Mutating an antibody Fv against a PapC-like C-terminal domain

The starting design was an antibody Fv directed at a PapC-like C-terminal domain-containing protein from Gammaproteobacteria. Its heavy and light chains are called HC and LC, and residues are numbered sequentially along each chain. All structures and outcomes here are computed predictions, plausible but never checked by measurement.

Target sequence: MNITRSDGKNIPFAADIYDDQGNVIGNVGQGGQAFVRGIEQQGNINIKWLEESKPVSCLAHYQQSSEAEKIAQSIILNGIRCQIQ

Starting design: VH: EVQLQESGPSLVKPSQTLSLTCSVTGDPNKNNGRSWIRKFPGNKLEYMGYIGPDDDTSYHPSLKSRISITRDTSKNQHYLQLSSVTTEDTATYYCANGSSRYWGEGTLVTVSA VL: DIVLTQSPATLSVTPGDSVSLSCRASQSVVKALHWYQQKSHESPRLLIKYANTLLSGIPSRFSGSGSGTDFTLSINSVETEDFGMYFCQQSLFRPRTFGGGTKLEIK

Here is the predicted structure of the unmutated complex.
């Protein structure tokens, strides 16, 4: 139920998630899920982190299902492939 | 209403640096992403690059050695510098917000001796 | 770079015709594909974001469909103000890229 990297590696816990305007909208949880707020029915997310002190990012398209899983005011994005940039 | 306006010279000599300014009004979030796009003669569009929060930039690979995008969030402005221009850089230059929903009017820049 | 191939290059129609414009991506962009209109002496205008989401203020005769590599912009009953250039643009891979455009012109 994780966001998957296009290169097969894991996205680190607590990686920041940005919308297509550059706003921080959430983070990656311990299970590799994307916890986001204030998103539209579909869009892009940009996930950023560091690997060996070097910036790494990936882009993913999301589309909310009618039964999107929610915790508090956050939406959980699952099953999304994130393209390493 | 978000509005963008390009400003700068319309004529630049080869080997010089092209410098443009984008002024943004009507966008209360001055830290949102910003971009530059150009349209060549013959209707070809090229996404030149992007600057986002924390001054994170992404440039077209063909331009990466010559391009710099910067910003001044207090003025809600962002800037394009393109060094070592040639006649092939003649184009209409547009600034836009990060999602490319809002575009400036565009400014024609001609590179000629 | 992702190549977006638009067809046809030119589409000549009479007002009232319904038309479809094609955009094909060199690899899947999922639904991160957007459509712009550019009329003479104007800046590009975003019509449709994410394959099928019509922007506020865009007439309902415009619609978009597709996912992956094949995308279509449809105009139901073309009006005279619709003539101009149409570009697709993908935003899943950097650099973001545009298609070569389709010119919609009066027959």
């Amino acid at each position: 139920m994780n966001i998957t990297r296009s290169d097969g590696k894991n996205i680190p816990f607590a990686a920041d998630i940005y919308d297509d305007q550059g706003n921080v909208i959430g983070n990656v949880g311990q299970g590799g899920q994307a916890f986001v707020r204030g998103i539209e029915q579909q869009g892009n997310i940009n996930i950023k982190w560091l690997e060996e002190s070097k910036p790494v990012s990936c882009l993913a398209h999301y589309q909310q299902s009618s039964e999107a899983e929610k915790i508090a005011q956050s939406i959980i994005l699952n099953g999304i492939r994130c393209q390493i940039q | 209403e978000v509005q963008l306006q390009e400003s700068g010279p319309s004529l630049v000599k080869p080997s010089q640096t092209l410098s443009l300014t984008c002024s943004v009004t009507g966008d209360p979030n001055k830290n949102n992403g910003r971009s530059w796009i150009r349209k060549f003669p013959g209707n070809k569009l090229e996404y030149m690059g992007y600057i986002g929060p924390d001054d994170d930039t992404s440039y077209h690979p063909s331009l990466k050695s010559r391009i710099s995008i910067t910003r001044d969030t207090s003025k809600n402005q962002h800037y394009l510098q393109l060094s070592s221009v040639t006649t092939e850089d003649t184009a209409t230059y547009y600034c836009a917000n990060g999602s490319s929903r809002y575009w400036g009017e565009g400014t024609l820049v001609t590179v000629s001796a | 770079d992702i190549v977006l191939t638009q067809s046809p290059a030119t589409l000549s129609v009479t007002p009232g015709d319904s038309v479809s414009l094609s955009c094909r991506a060199s690899q899947s962009v999922v639904k991160a594909l957007h459509w712009y209109q550019q009329k003479s002496h104007e800046s590009p205008r975003l019509l449709i974001k994410y394959a099928n989401t019509l922007l506020s203020g865009i007439p309902s005769r415009f619609s978009g469909s597709g996912s992956g590599t094949d995308f279509t912009l449809s105009i139901n009953s073309v009006e005279t103000e619709d003539f101009g250039m149409y570009f697709c643009q993908q935003s899943l891979f950097r650099p973001r890229t545009f298609g070569g455009g389709t010119k919609l012109e009066i027959k």

The HC sat against the target's loop from Asp20 to Asn23. HC Asn29 hydrogen-bonded to Asn23, HC Gly33 paired backbone to backbone with Gln21, and HC Pro53 rested on Gly22. Nearby, HC Asp56 formed a salt bridge with target Lys48.

The LC covered the neighbouring strands. LC Tyr50 lay across the target's Gln42, Gly43, Asn44 and His61 and hydrogen-bonded to Asp20. LC Asn52 and Thr53 hydrogen-bonded to target Gln42, LC Ser91 to Asn44 and LC Lys31 to Gln63, while LC Lys49 paired with Glu40. CDR-L3 reached the target's Leu59, Ala60 and C-terminal tail.

Variant 1. LC L92H replaced a CDR-L3 leucine that nestled against target Leu59, Ala60 and Gln83 and hydrogen-bonded through its backbone to Gln85. With this mutation, the target was predicted to find the Fv a far looser partner than the starting design. The complex could not be modelled reliably, so no new contacts could be assigned. A rigid, polar ring may be a poor substitute for leucine on this largely nonpolar patch.

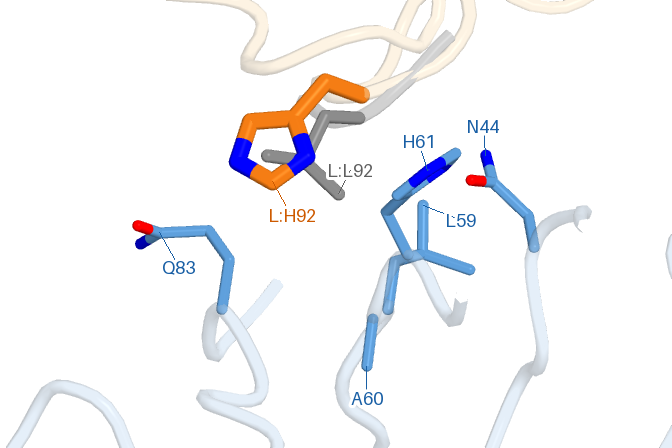
LC L92H near target Leu59, Ala60 and Gln83, with the old side chain in gray, the new one in orange and target residues in blue. The close-ups each come from a single predicted structure, whose polar contacts are dashed; the text follows the consensus of the predictions, so the two can differ.

Variant 2. HC S99L changed a CDR-H3 serine that only grazed target Asp20. On evaluation, predicted binding was about as strong as that of the starting design. Leu99 leaned on Asp20 and Gln21, and LC Tyr50 also settled against Asp20. The extra contact probably counted for little because leucine's side chain cannot hydrogen-bond to these polar residues.

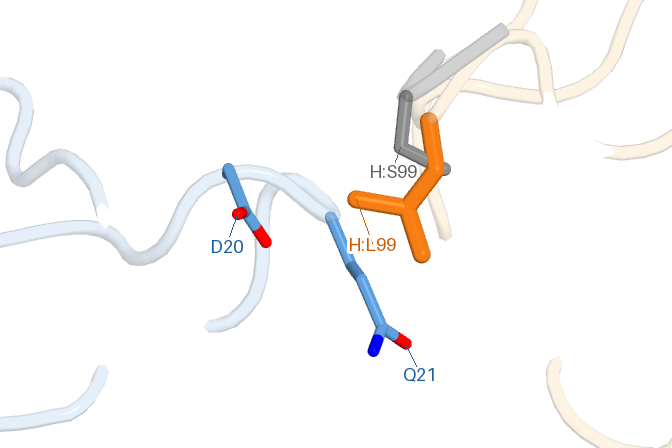
HC S99L beside target Asp20 and Gln21.

Variant 3. HC S99N gave the same serine, at the edge of target Asp20, an amide side chain. Binding was predicted to improve, and this variant became the best design so far. Asn99 lay against Asp20 and Gln21, as leucine had, but also hydrogen-bonded to Asp20. Elsewhere, LC Arg94 gained a hydrogen bond to target Ser57. Asparagine likely suited the site because it both reached the loop and offered a donor to the aspartate.

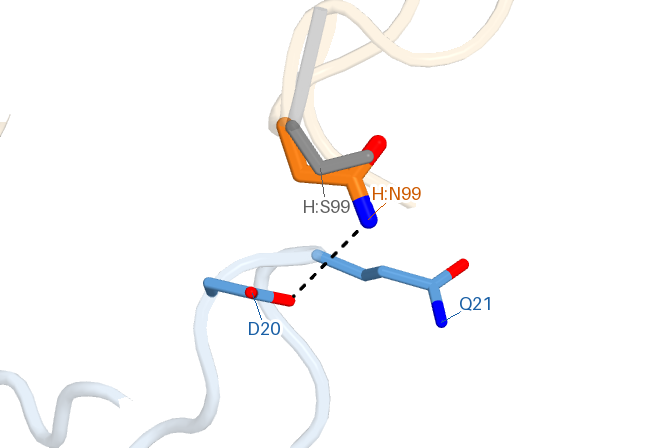
HC S99N beside target Asp20 and Gln21.

Variant 4. HC S100L, made with Asn99 now in place, altered the next CDR-H3 serine, which had no lasting contact with the target. The Fv was predicted to be an essentially unchanged partner, and the mutation was not kept. Leu100 did not engage the target either, so the position seemed to lie outside the interface.

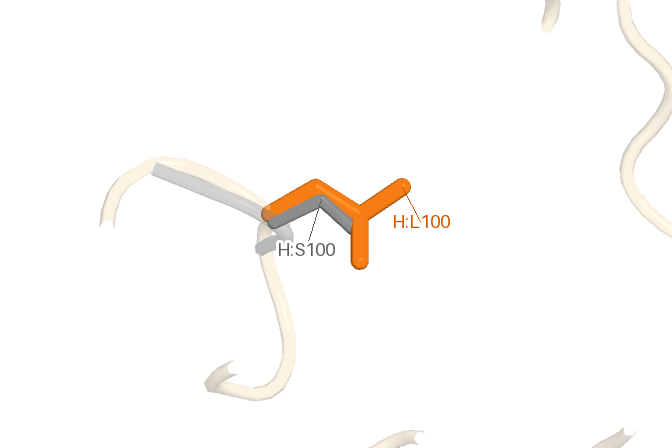
HC S100L, with no target residue close enough to be drawn.

Variant 5. LC V30D put a negative charge in place of a CDR-L1 valine resting on target His61. Modelled binding was about level with the best design so far, and valine stayed. Asp30 still rested on His61, which suggested that this contact did not need a hydrophobic side chain.

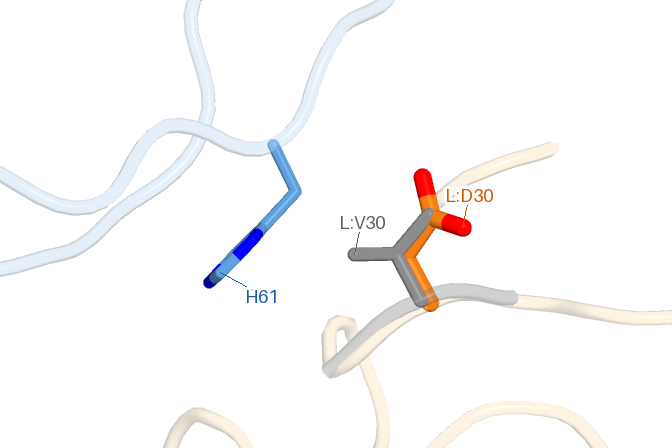
LC V30D next to target His61.

Variant 6. LC L92N exchanged the leucine on target Leu59, Ala60 and Gln83 for a polar residue of similar size. Binding was predicted to weaken, and leucine was retained. Asn92 merely brushed Asn44, Leu59 and Gln85, without the backbone hydrogen bond to Gln85. The hydrogen bonds from LC Lys31 to target Gln63 and from LC Arg94 to target Ser57 also disappeared. Together with the histidine result, this suggested that nonpolar packing at position 92 helps seat the LC.

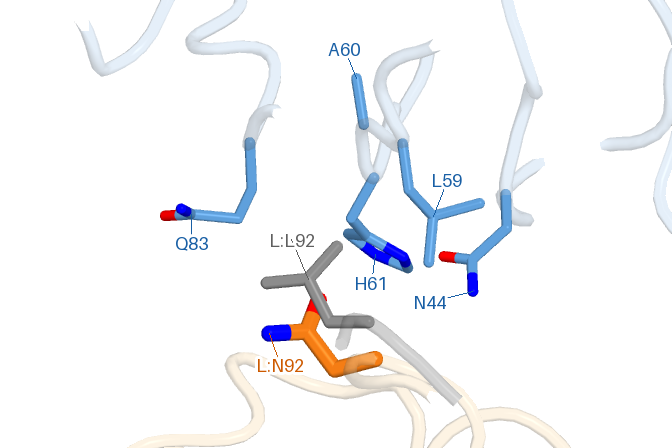
LC L92N among target Asn44, Leu59, Ala60, His61 and Gln83.

Variant 7. HC P53S replaced the CDR-H2 proline, which by now touched target Tyr18 as well as Gly22. The target was predicted to find this Fv neither a tighter nor a looser partner, so proline stayed. Ser53 traded the ring's packing for a hydrogen bond to the Gly22 backbone. HC Asp54 gained a salt bridge to target Lys48, while HC Asn99 lost its hydrogen bond to Asp20. The gains and losses may have cancelled.

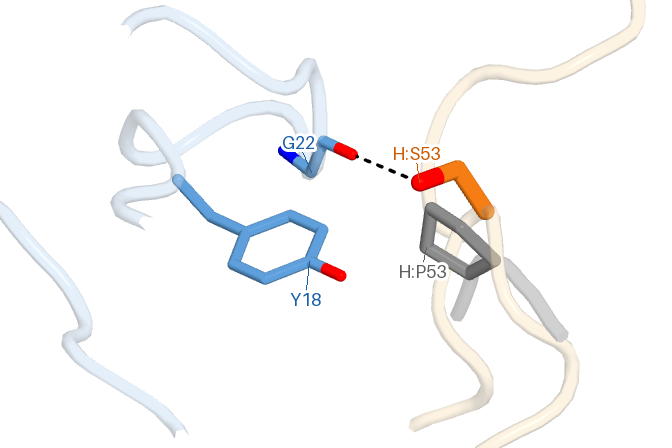
HC P53S near target Tyr18 and Gly22.

Variant 8. LC R94I removed a CDR-L3 arginine that hydrogen-bonded to target Ser57, lay along Leu59 and Gln85, and bonded through its backbone to Gln85. The variant was computed to bind about as strongly as the best design so far and was not adopted. Ile94 kept the packing and the backbone bond but not the link to Ser57, and LC Leu92 lost touch with target Gln83. Arginine's charged tip appeared dispensable.

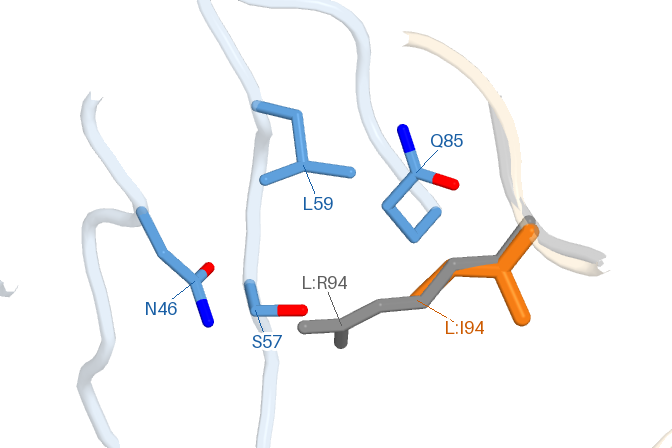
LC R94I near target Ser57, Leu59 and Gln85.

Variant 9. HC D56Y placed an aromatic ring where a CDR-H2 aspartate lay against target Lys48 and formed a salt bridge with it. Predicted binding fell, and aspartate was kept. Tyr56 still touched Lys48, but the salt bridge was gone, as was the hydrogen bond from HC Asn99 to target Asp20. Contact with the lysine probably could not replace charge pairing, though the loss at Asp20 may have contributed.

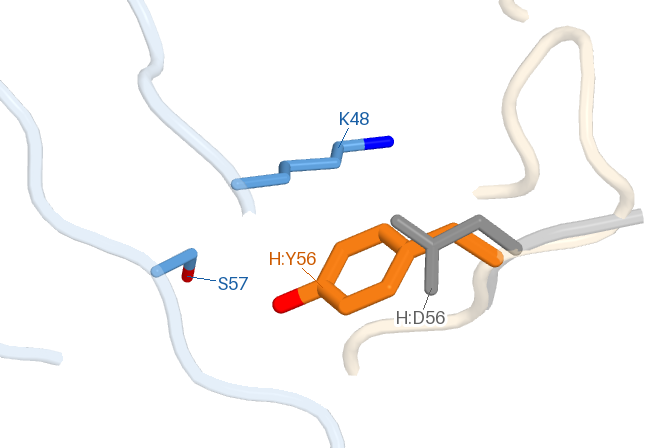
HC D56Y near target Lys48 and Ser57.

Variant 10. LC N52D converted a CDR-L2 amide, hydrogen-bonded to target Gln42, into an acid. The Fv was expected to remain much the same partner for the target, and asparagine stayed. Asp52 preserved the hydrogen bond, presumably because glutamine can donate to either side chain.

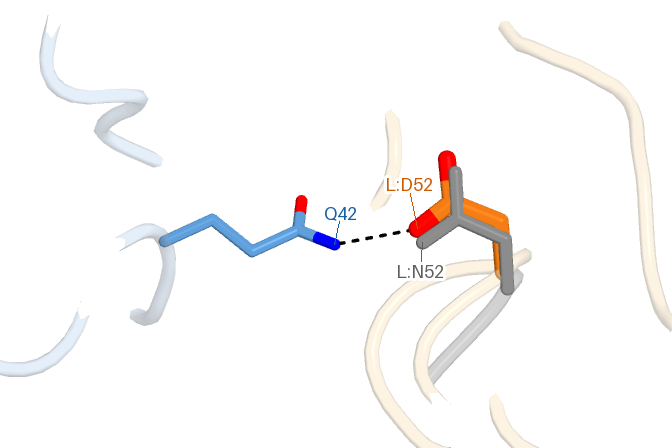
LC N52D next to target Gln42.

Variant 11. LC A32S added a hydroxyl to a CDR-L1 alanine that made only glancing contact with target Asn44 and His61. This variant was predicted to bind more strongly and took over as the best design so far, carrying HC S99N + LC A32S. Ser32 hydrogen-bonded to Asn44, which LC Tyr50 and Ser91 already engaged. The hydroxyl likely extended that polar network while adding very little bulk.

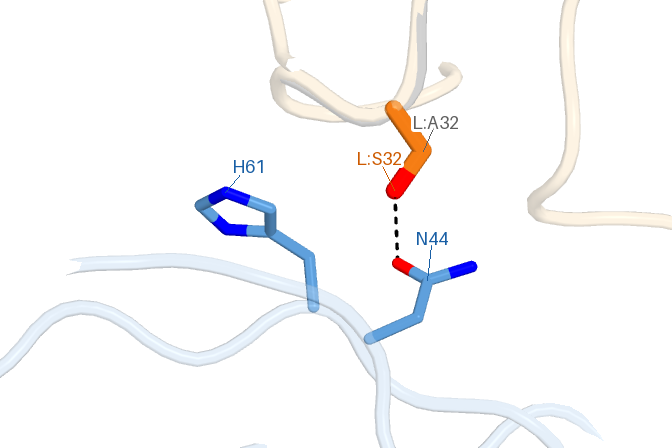
LC A32S near target Asn44 and His61.

Variant 12. HC N99S restored the original serine, removing an asparagine that lay against target Asp20 and Gln21 and hydrogen-bonded to Asp20, including backbone to backbone. Binding was predicted to weaken, so Asn99 remained. Ser99 hardly reached the loop. HC Pro53 also drew away from target Tyr18, HC Asp56 lost its close packing with Lys48, and LC Arg94 lost its bond to Ser57. Asn99 thus seemed to steady the wider interface, and it still mattered with LC Ser32 present.

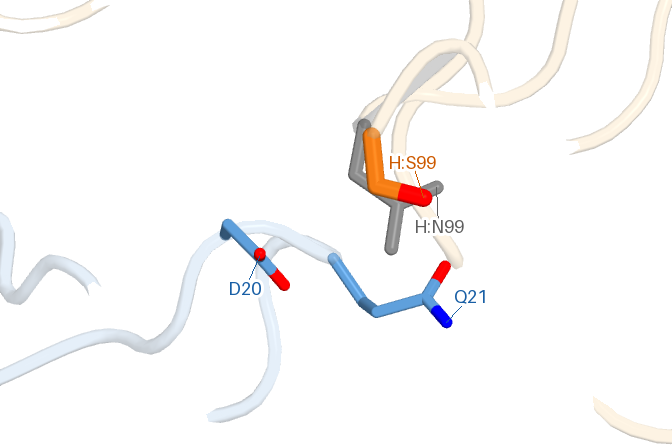
HC N99S beside target Asp20 and Gln21.

Variant 13. LC S32T added a methyl group to the serine hydrogen-bonded to target Asn44. The target was predicted to find this a looser partner, and serine was retained. Thr32 kept the hydrogen bond and pressed against Asn44, but LC Ser91 lost a hydrogen bond to that same residue. The methyl probably crowded a site with room for little more than a hydroxyl.

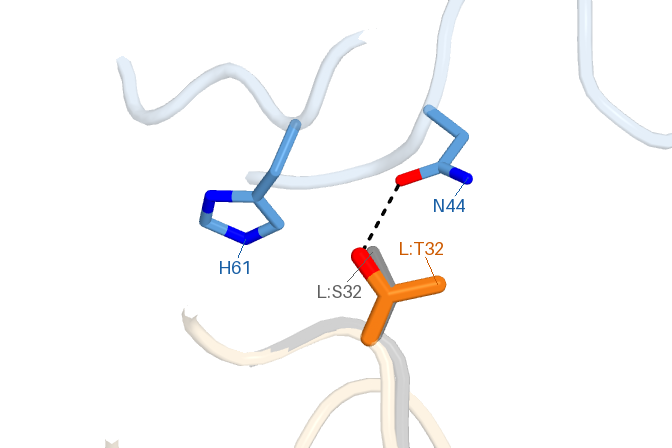
LC S32T near target Asn44 and His61.

Variant 14. LC R94L again replaced the arginine that contacted target Ser57, Leu59 and Gln85. Computed binding roughly matched the best design so far, which stayed as it was. Like isoleucine, Leu94 gave up Ser57 while keeping the packing on Leu59 and Gln85 and the backbone bond to Gln85. HC Asp56 also lost its close packing with target Lys48. An aliphatic side chain appeared to be enough at position 94.

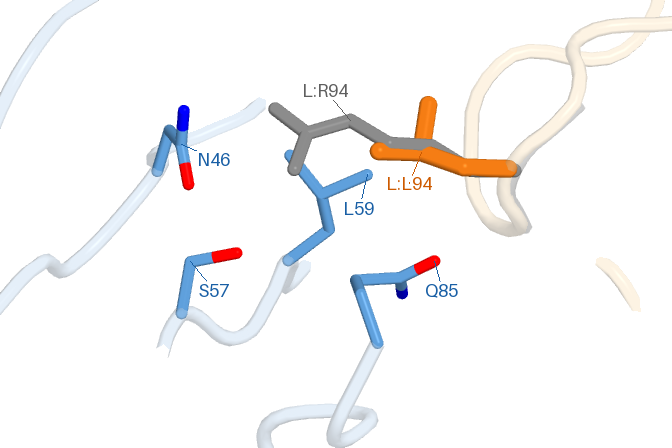
LC R94L near target Ser57, Leu59 and Gln85.

Variant 15. LC V30D revisited the valine on target His61, this time with LC Ser32 nearby. Binding was predicted to stay about the same, and the mutation was left out. Asp30 again lay against His61, so the position seemed tolerant in both backgrounds.

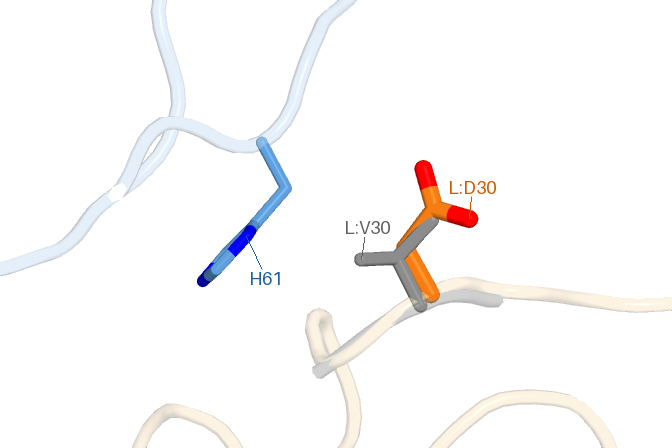
LC V30D next to target His61.

Variant 16. LC F93P swapped a CDR-L3 phenylalanine resting on target Gln83 for proline. The Fv was predicted to be a comparable partner, and phenylalanine stayed. Pro93 only skimmed Gln83 and Gln85. LC Leu92 lost its backbone bond to target Gln85 and LC Arg94 its bond to Ser57, while HC Asn32 gained a hydrogen bond to Asn23. The contacts did not clearly explain why these losses cost so little.

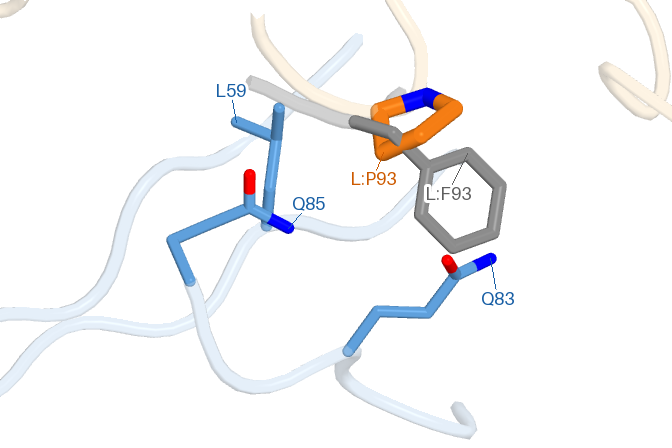
LC F93P near target Leu59, Gln83 and Gln85.

Variant 17. HC N99K put a long, positive side chain in place of the asparagine that hydrogen-bonded to target Asp20 and touched Gln21. It was computed to bind more weakly than the best design so far and was dropped. Lys99 still lay against both residues and formed a salt bridge with target Glu40, but the hydrogen bonds to Asp20 were gone. The same contacts with Tyr18, Lys48 and Ser57 were lost as in variant 12. A short amide fitted to Asp20 was apparently worth more here than the new charge pair.

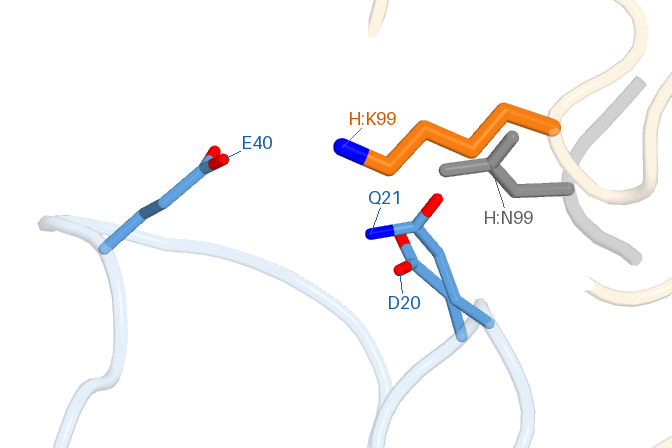
HC N99K near target Asp20, Gln21 and Glu40.

Variant 18. LC K49R changed a framework lysine that formed a salt bridge with target Glu40. Predicted binding was about unchanged, and lysine was kept. Arg49 bridged to both Asp20 and Glu40, while HC Asp56 lost its close packing with target Lys48. Asp20 already had partners in HC Asn99 and LC Tyr50, which may be why another added little.

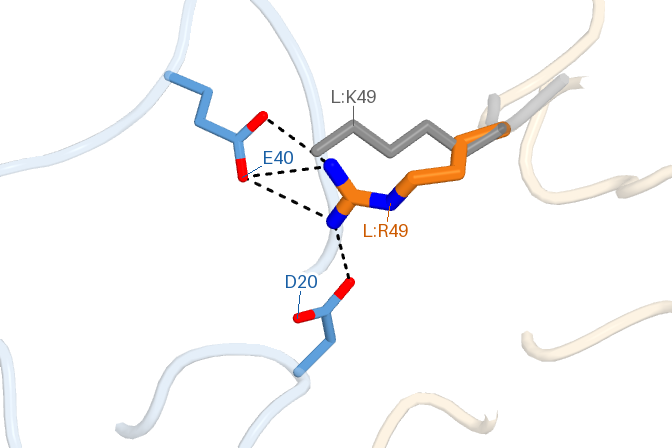
LC K49R near target Asp20 and Glu40.

The best design overall was variant 11, HC S99N + LC A32S. It was predicted to bind far more strongly than the starting design, and its interface was modelled with confidence.

Final design: VH: EVQLQESGPSLVKPSQTLSLTCSVTGDPNKNNGRSWIRKFPGNKLEYMGYIGPDDDTSYHPSLKSRISITRDTSKNQHYLQLSSVTTEDTATYYCANGNSRYWGEGTLVTVSA VL: DIVLTQSPATLSVTPGDSVSLSCRASQSVVKSLHWYQQKSHESPRLLIKYANTLLSGIPSRFSGSGSGTDFTLSINSVETEDFGMYFCQQSLFRPRTFGGGTKLEIK

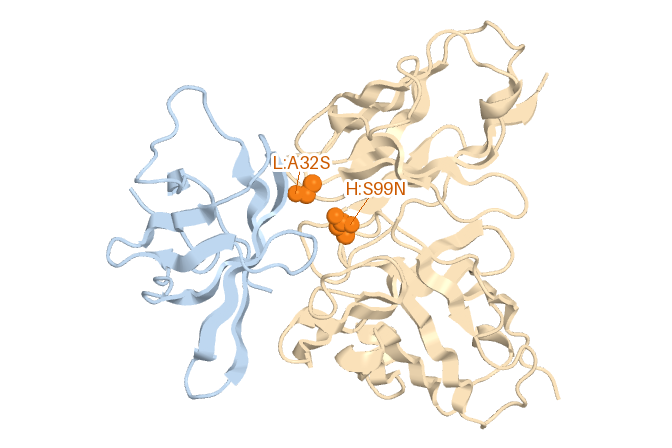
The final complex, with the target in pale blue, the Fv in pale orange and the side chains changed by HC S99N + LC A32S as orange spheres.

For this target, the predictions favored small polar side chains that supply a well-placed hydrogen bond: asparagine at HC 99 for target Asp20, and serine at LC 32 for target Asn44. They also favored keeping leucine at LC 92 on the Leu59 and Ala60 patch, and aspartate at HC 56 opposite Lys48. LC Tyr50, LC Ser91, HC Asn29 and HC Gly33 stayed in the interface, but were never mutated, so their importance was untested. LC 30, 49, 52, 93 and 94 and HC 53 and 100 tolerated the substitutions tried, without predicted gain. The predictions argued against polar residues at LC 92, especially histidine, against extra bulk at LC 32, and against trading the HC 56 acid for tyrosine. At HC 99, they favored the amide over serine, leucine or lysine, even where the alternative offered packing or a new salt bridge.